User: The target is the IrrE N-terminal-like domain-containing protein from Companilactobacillus, possibly one domain of it, and the binder is a 73-residue minibinder.
Target sequence: MSDVTTYLLNYALDNHIGFELLNGIDSDWPSLAIPERNMMFINTNWYKQEELPMVVAHEIGHMLNGDSCYMYDKSGVGKINAESAANKVAIDLLLQYCKDYDIHFNSYIMFLQQFCIPLRYEYIAKRKMVVM
Starting binder sequence: PTLEERLEAGKERAKEIVKEVAAKQGDTKSVPRILSAFQNPDKNLLNLVLLTSKKLFLVEIDPDGKADVLQLN

Predicted structure:
């Protein structure tokens, strides 16, 4: 397990976020969060292992925001907002990891690439890294 | 009963529950498998994660023996 994934799981433990690592499921099954049960389930058999740190950080984001996968907003707007909010929390967690481990990037784009964060978050990452 | 006795009984009960849920969904042939079984520190619940052919289930059993099932996918 990578250093950043271990950091994120320790963050979950320190913040009383329940999690279970599932290794015996299909490699393309998404991880998920159930805040109302205080559990997130992480597919450690995920087919793109380089994405796993962002996957874990994203699910922690859902747990912290209280975004249930069973929200009944059928419009899609509420889902898009919840996913974006979870990704913003994930970026904060990954930036904190980099601070704690004294990891520096020449640009915010390199940070996004390192953690498989979608490029559409470039403005948010740029702003957060300038304030650091 | 001991935690080990509760877990063993819970595994068998969870398999029966998931088999019934799967049958109601038209899956009468898959045999549920236990992927994980543990005591959730919150509220002293037994948590059992089960897999049928393509579906995951969380079964929660409280100390009184009341069970709840949630399909995860």
């Amino acid at each position: 397990m990578s250093d950043v994934t271990t950091y994120l799981l320790n963050y979950a433990l320190d913040n009383h976020i329940g999690f279970e690592l599932l290794n015996g499921i299909d490699s393309d099954w998404p991880s998920l969060a159930i805040p109302e049960r205080n559990m997130m389930f992480i597919n450690t058999n995920w087919y793109k292992q380089e994405e796993l740190p962002m996957v874990v950080a994203h699910e922690i984001g859902h747990m912290l925001n209280g975004d249930s996968c069973y929200m009944y907003d059928k419009s899609g707007v509420g889902k898009i907002n919840a996913e974006s909010a979870a990704n913003k929390v994930a970026i904060d967690l990954l930036l904190q990891y980099c601070k704690d481990y004294d990891i520096h990037f020449n640009s915010y784009i390199m940070f996004l690439q390192q953690f498989c964060i979608p490029l559409r978050y470039e403005y948010i990452a740029k702003r957060k890294m300038v304030v650091m | 009963p001991t935690l080990e006795e509760r877990l063993e009984a819970g595994k068998e009960r969870a398999k029966e529950i998931v088999k019934e849920v799967a049958a109601k969904q038209g899956d009468t042939k898959s045999v549920p498998r236990i992927l994980s079984a543990f005591q959730n520190p919150d509220k002293n619940l037994l948590n059992l994660v089960l897999l049928t052919s393509k579906k995951l289930f969380l079964v929660e059993i409280d100390p009184d023996g009341k069970a709840d099932v949630l399909q995860l996918n």
Where does the binder sit?

Model: On a patch of the target that mixes greasy and charged residues. L22, L32, I34, M39 and F41 are the strand residues that offer nonpolar surface, with I25 and W29 in nearby loops. Around them lie the acids E20 and D26 and the base R37. The starting binder, our first baseline, covers the patch mostly with its strands. Every structure and outcome here comes from a prediction model; no assay has measured any of it.

User: Take Q71N first. Q71 is on the binder's strand 4, and its backbone hydrogen-bonds to the target's Y70. What does the shorter side chain do?

Model: The variant is a poorer predicted binder, so the baseline stays. The model doesn't place N71 with confidence. Both residues have the same backbone, so the contacts don't really explain the drop.

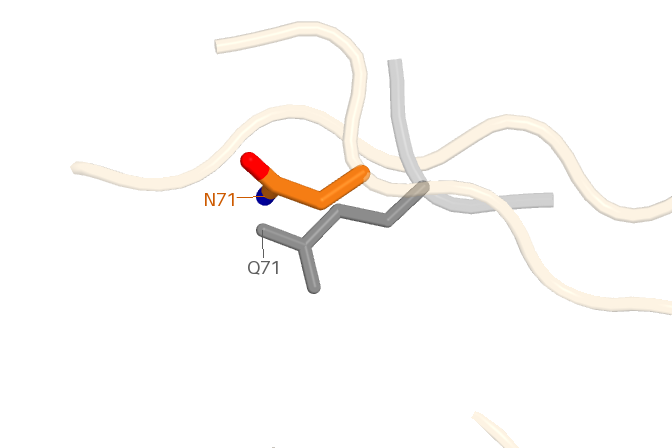
Close-up of Q71N, with the old side chain gray, the new one orange and the target in blue; no target residue is close enough to be drawn. These views use one predicted model apiece and draw its polar contacts as dashes; some don't hold up in repeat predictions, and the text doesn't count them.

User: Next is F38Y, on strand 1. F38 lies against the target's E20 and M39. Does a hydroxyl on the ring matter?

Model: Hardly: this is about as good a predicted binder as the baseline, which stays. Y38 keeps both contacts, probably because the aromatic ring is still there. Elsewhere, the binder's S36 loses its packing on E20 and K54 its salt bridge with D26.

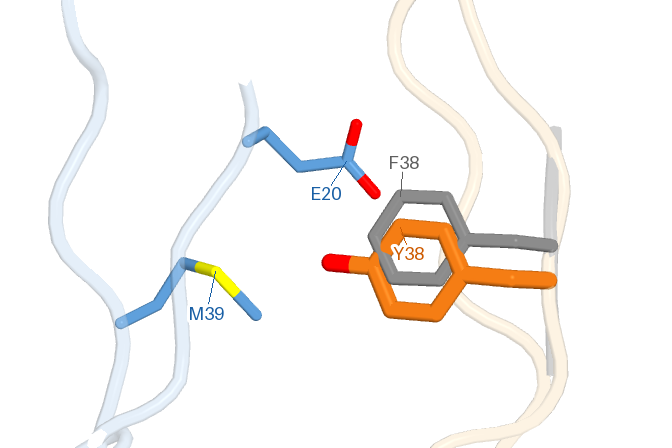
Close-up of F38Y beside the target's E20 and M39.

User: Now two mutations together, S36E and K54N. S36, on strand 1, hydrogen-bonds to the target's E20 and packs against it, while K54, in a loop, forms a salt bridge with the target's D26.

Model: This pair is a much poorer predicted binder, and the baseline is kept. Neither new residue has a reliable modelled position. Charge is the likely reason: one mutation brings an acid up to E20, and the other removes the positive partner of D26. The variant can't say which matters more.

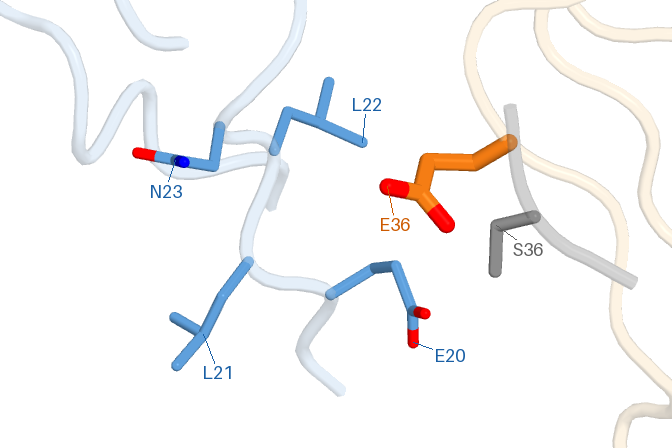
Close-up of S36E near the target's E20, L21, L22 and N23.

User: Another pair: L58V on strand 3 and D68N on strand 4. L58 packs on the target's F41, and D68 forms a salt bridge with the target's R37.

Model: Again a much poorer predicted binder, so the baseline doesn't move. The model is unsure of both new side chains. Valine offers less nonpolar surface and asparagine has no charge for R37, so either change could contribute, and the pair leaves them unseparated.

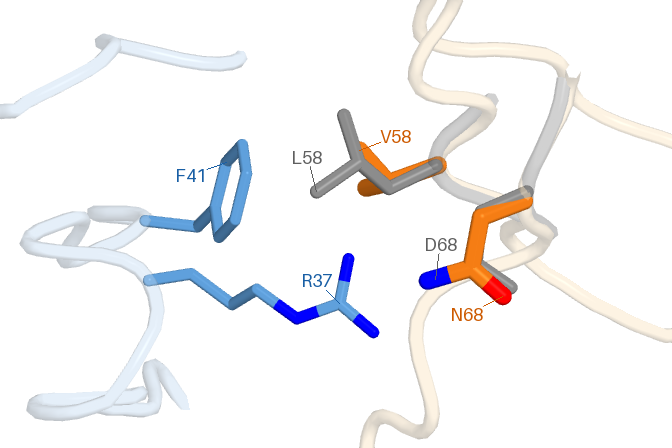
Close-up of L58V and D68N, laid onto the earlier design's pose, with the target's R37 and F41.

User: What about L51F? L51 is on strand 2 and packs on the target's W29.

Model: It comes out level with the baseline as a predicted binder and isn't carried forward. F51 reaches I25 and D26 as well as W29, and R33 gains a hydrogen bond to the backbone of G24. But L58 loses F41 and D68 loses its salt bridge with R37. Perhaps the gains and losses cancel.

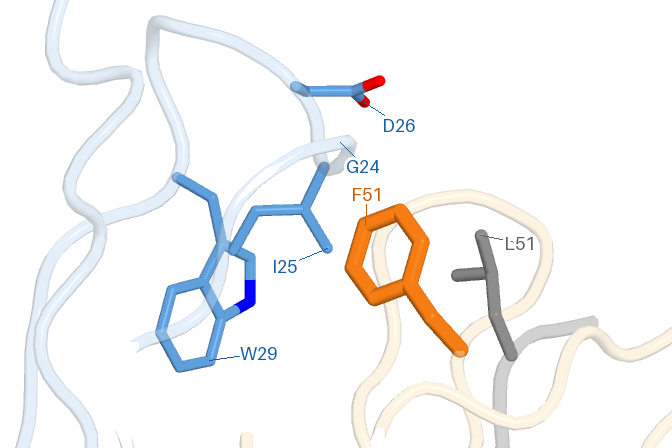
Close-up of L51F near the target's G24, I25, D26 and W29.

User: Then E60N, on strand 3. E60 packs on the target's R37 and forms a salt bridge with it.

Model: A poorer predicted binder, so the baseline stands. N60 has no dependable placement in the model. Asparagine is neutral, so it can't replace the charge pairing with R37, which probably accounts for the loss.

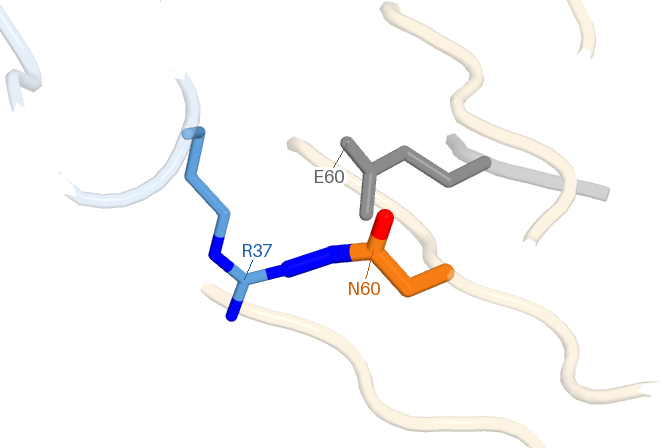
Close-up of E60N beside the target's R37.

User: V49E puts an acid on strand 2, where V49 packs on the target's L22 and F41. How does that go?

Model: It is a much poorer predicted binder, and the baseline remains. The model can't settle E49 in a confident position. A charged side chain is likely a bad match for the nonpolar L22 and F41.

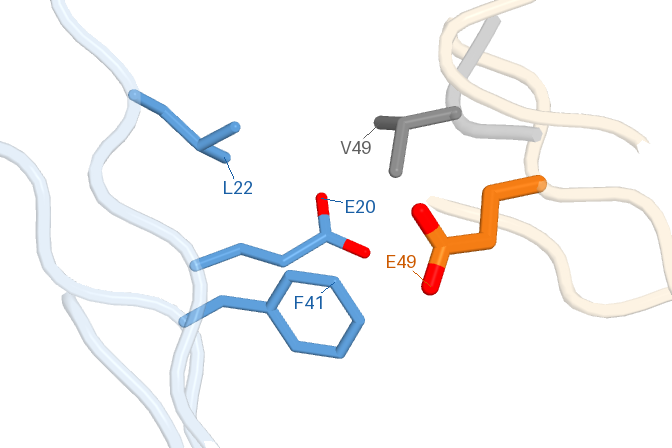
Close-up of V49E with the target's E20, L22 and F41.

User: D68A takes away D68's salt bridge with the target's R37, this time with nothing else changed.

Model: The result is about equal to the baseline, which is retained. A68 has no lasting contact with the target. The binder's E60 also pairs with R37, and that may be enough to cover the missing charge.

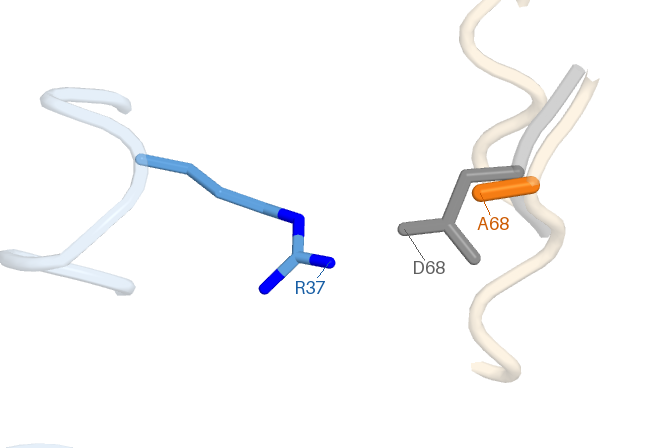
Close-up of D68A and the target's R37.

User: Consider R33F on strand 1. R33 only grazes the target's G24, so is it free to change?

Model: Not according to the prediction: the variant is a much poorer predicted binder, and the baseline holds. F33 isn't confidently placed. So slight a contact doesn't explain so large a drop.

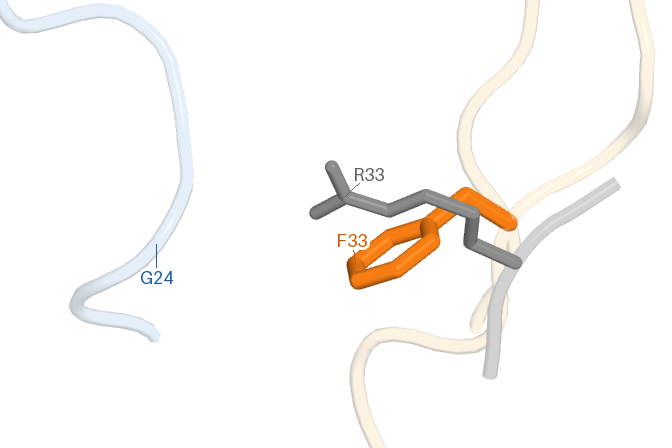
Close-up of R33F near the target's G24.

User: Here is another pair, S36A with D42N. S36 hydrogen-bonds to the target's E20 and packs on it; D42, in a loop, has no steady contact with the target.

Model: A poorer predicted binder, so the baseline is unchanged. Neither new residue is modelled with confidence. Alanine can't make the side-chain hydrogen bond to E20, which is a plausible cause, though D42N could also play a part.

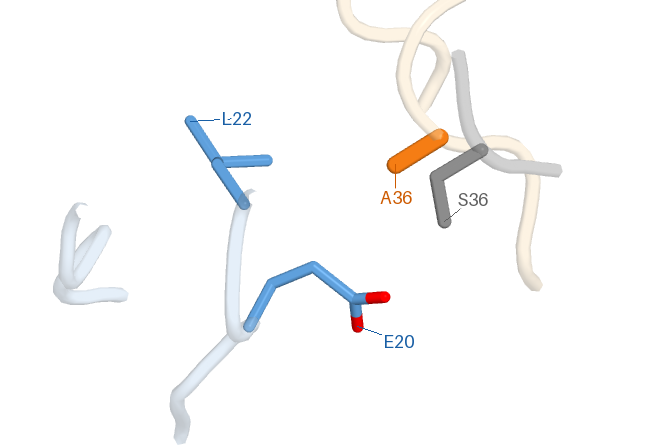
Close-up of S36A near the target's E20 and L22.

User: F38Y returns, now with E12V. E12 is on helix 1, away from the target, and F38 packs on the target's E20 and M39.

Model: Predicted binding is about the same, and the baseline stays. V12 still touches nothing on the target, and Y38 keeps E20 and M39. With the ring preserved and the other mutation off the interface, little change is unsurprising.

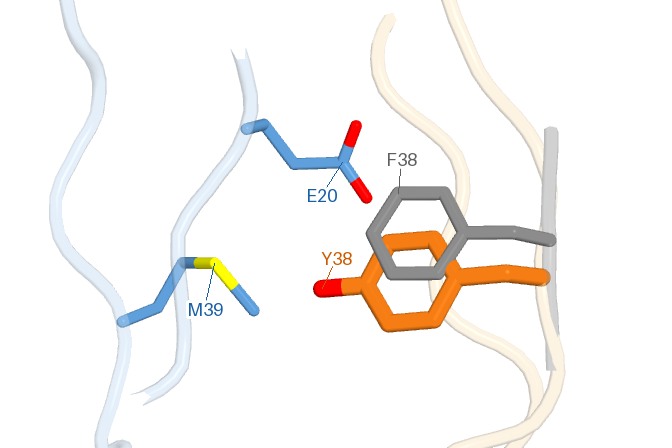
Close-up of F38Y, from the variant with E12V, beside the target's E20 and M39.

User: And F38Y with V31E? V31 is in a loop with no steady target contact, while F38 still packs on E20 and M39.

Model: This one is a better predicted binder and becomes the new baseline, carrying E31 and Y38. Y38 keeps its contacts, E31 makes none, and R33 gains a hydrogen bond to the backbone of the target's G24. F38Y alone changed little, so V31E may matter, but it hasn't been tried by itself and the contacts don't show how it would help.

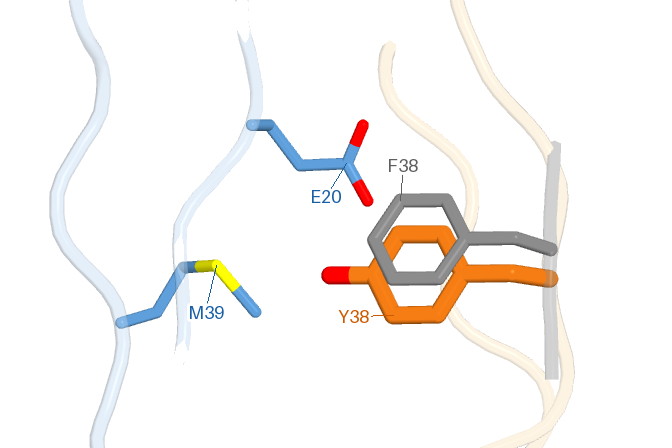
Close-up of F38Y, from the variant with V31E, beside the target's E20 and M39.

User: On that baseline, L70E changes strand 4, where L70 packs on the target's R37. Wouldn't an acid suit an arginine?

Model: The prediction says otherwise: it is a much poorer predicted binder, and the baseline stays. E70 has no trustworthy position. Opposite charge alone evidently isn't enough here, perhaps because leucine's nonpolar surface is what this spot needs.

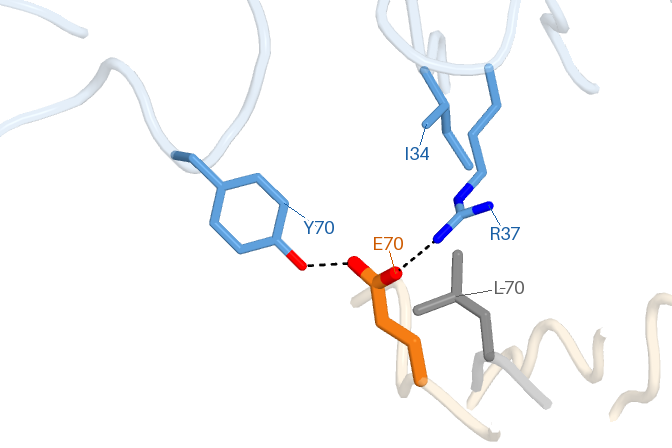
Close-up of L70E near the target's I34, R37 and Y70.

User: L58H is next, on strand 3. L58 packs on the target's F41.

Model: That makes a better predicted binder, and H58 joins the baseline. It still packs on F41, and now both its side chain and its backbone hydrogen-bond to R37. Histidine is both aromatic and polar, which probably suits a spot between F41 and R37. Y38 loses its packing on E20 and M39, yet the design still comes out ahead.

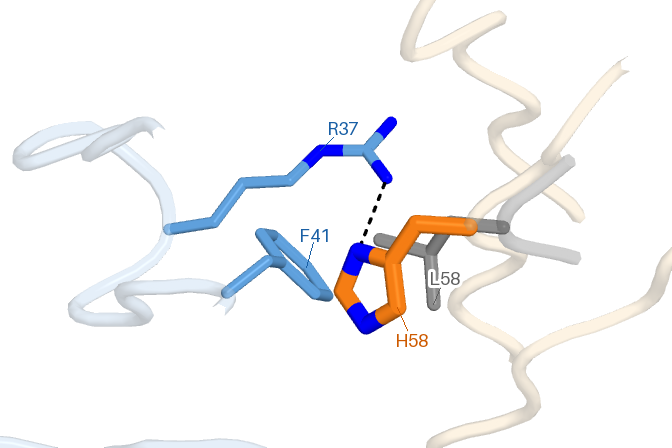
Close-up of L58H with the target's R37 and F41.

User: With H58 in place, what does L56V do? L56 is on strand 3 and packs on the target's I25 and W29.

Model: It too is a better predicted binder, so V56 is carried forward. V56 keeps W29 but gives up I25, while H58 now packs on R37 and L72 on W29. The smaller side chain may let its neighbours sit closer to the target.

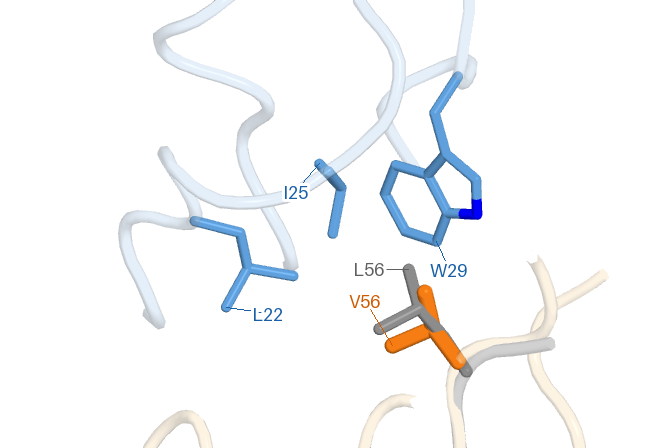
Close-up of L56V near the target's L22, I25 and W29.

User: Now H58F. H58 hydrogen-bonds to the target's R37 through side chain and backbone, and packs on R37 and F41. Would a plain aromatic ring do as well?

Model: No, it is a poorer predicted binder, and the baseline keeps H58. F58 still packs on F41, but its contacts with R37 are gone. Phenylalanine has no polar group to offer the arginine, which likely outweighs Y38's regained contacts with E20.

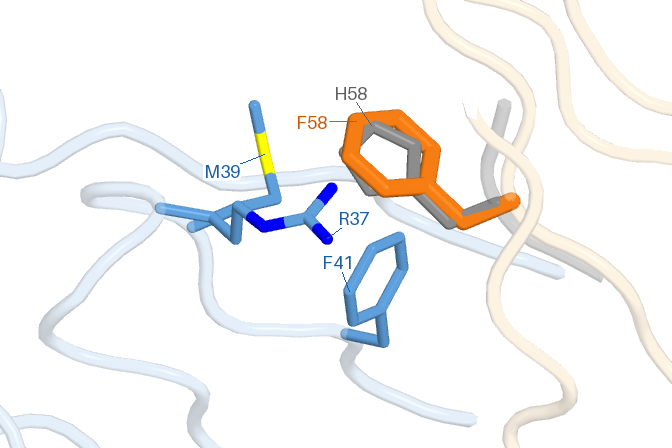
Close-up of H58F with the target's R37, M39 and F41.

User: L72V trims a loop residue near the binder's end. L72 packs on the target's W29, L32 and F41, and its backbone hydrogen-bonds to Y70.

Model: This is a much poorer predicted binder, so L72 stays in the baseline. V72 keeps all the packing and adds I34, but the backbone hydrogen bond to Y70 disappears. That loss may contribute, though the contacts don't fully account for so large a drop.

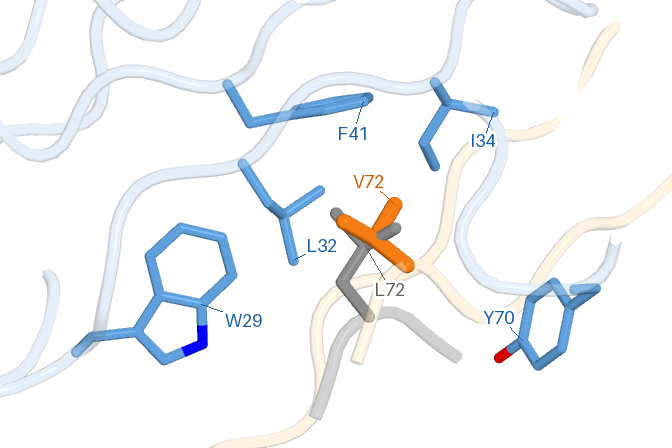
Close-up of L72V among the target's W29, L32, I34, F41 and Y70.

User: And L51F on the current baseline? L51 now only brushes the target's G24 and I25.

Model: Here it is a poorer predicted binder, and the baseline stays as it was. F51 packs on I25, but H58 loses its packing on R37. The bulkier ring may disturb its surroundings more than its own contact repays.

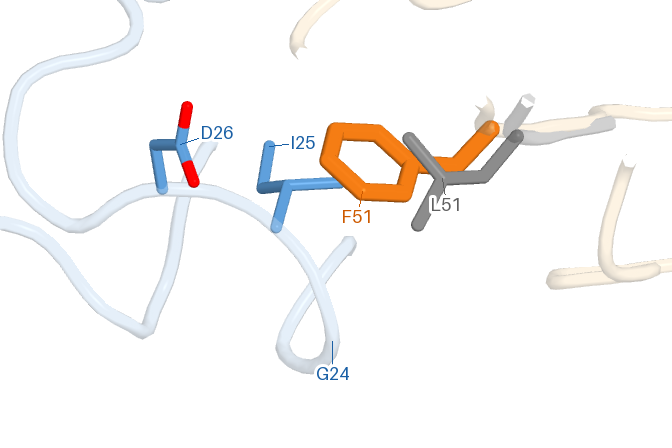
Close-up of L51F near the target's G24, I25 and D26.

User: Which design is best overall, then?

Model: The baseline with V31E, F38Y, L56V and L58H, a far better predicted binder than the starting design.
Best binder sequence: PTLEERLEAGKERAKEIVKEVAAKQGDTKSEPRILSAYQNPDKNLLNLVLLTSKKVFHVEIDPDGKADVLQLN

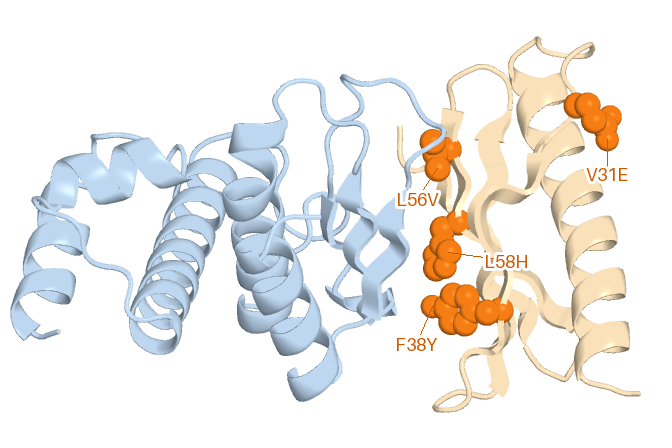
The whole complex, with the target pale blue, the binder pale orange and the side chains that differ from the start as orange spheres.

User: So what does this target want from a binder?

Model: The predictions favor matching each part of the patch in kind. Around the target's R37, they favor an acid at position 60 and a histidine at 58, which also packs on F41; phenylalanine at 58 does less well. D68 pairs with R37 too, but looks dispensable on its own. Position 70 favors leucine over an acid, despite the arginine nearby.

Over the greasy surface, nonpolar side chains suit positions 49, 56 and 72, but size matters: valine is favored at 56 and leucine at 72. A charge at 49 is best avoided. At 51, phenylalanine brings no gain, and in the improved design it costs.

Near the target's acids, the small, polar S36 hydrogen-bonds to E20 and K54 pairs with D26. Changes there did poorly, but only in pairs, so the share of each is uncertain. Position 38 accepts either aromatic ring tried. Finally, R33 and Q71 are best left alone, even though their contacts don't explain why.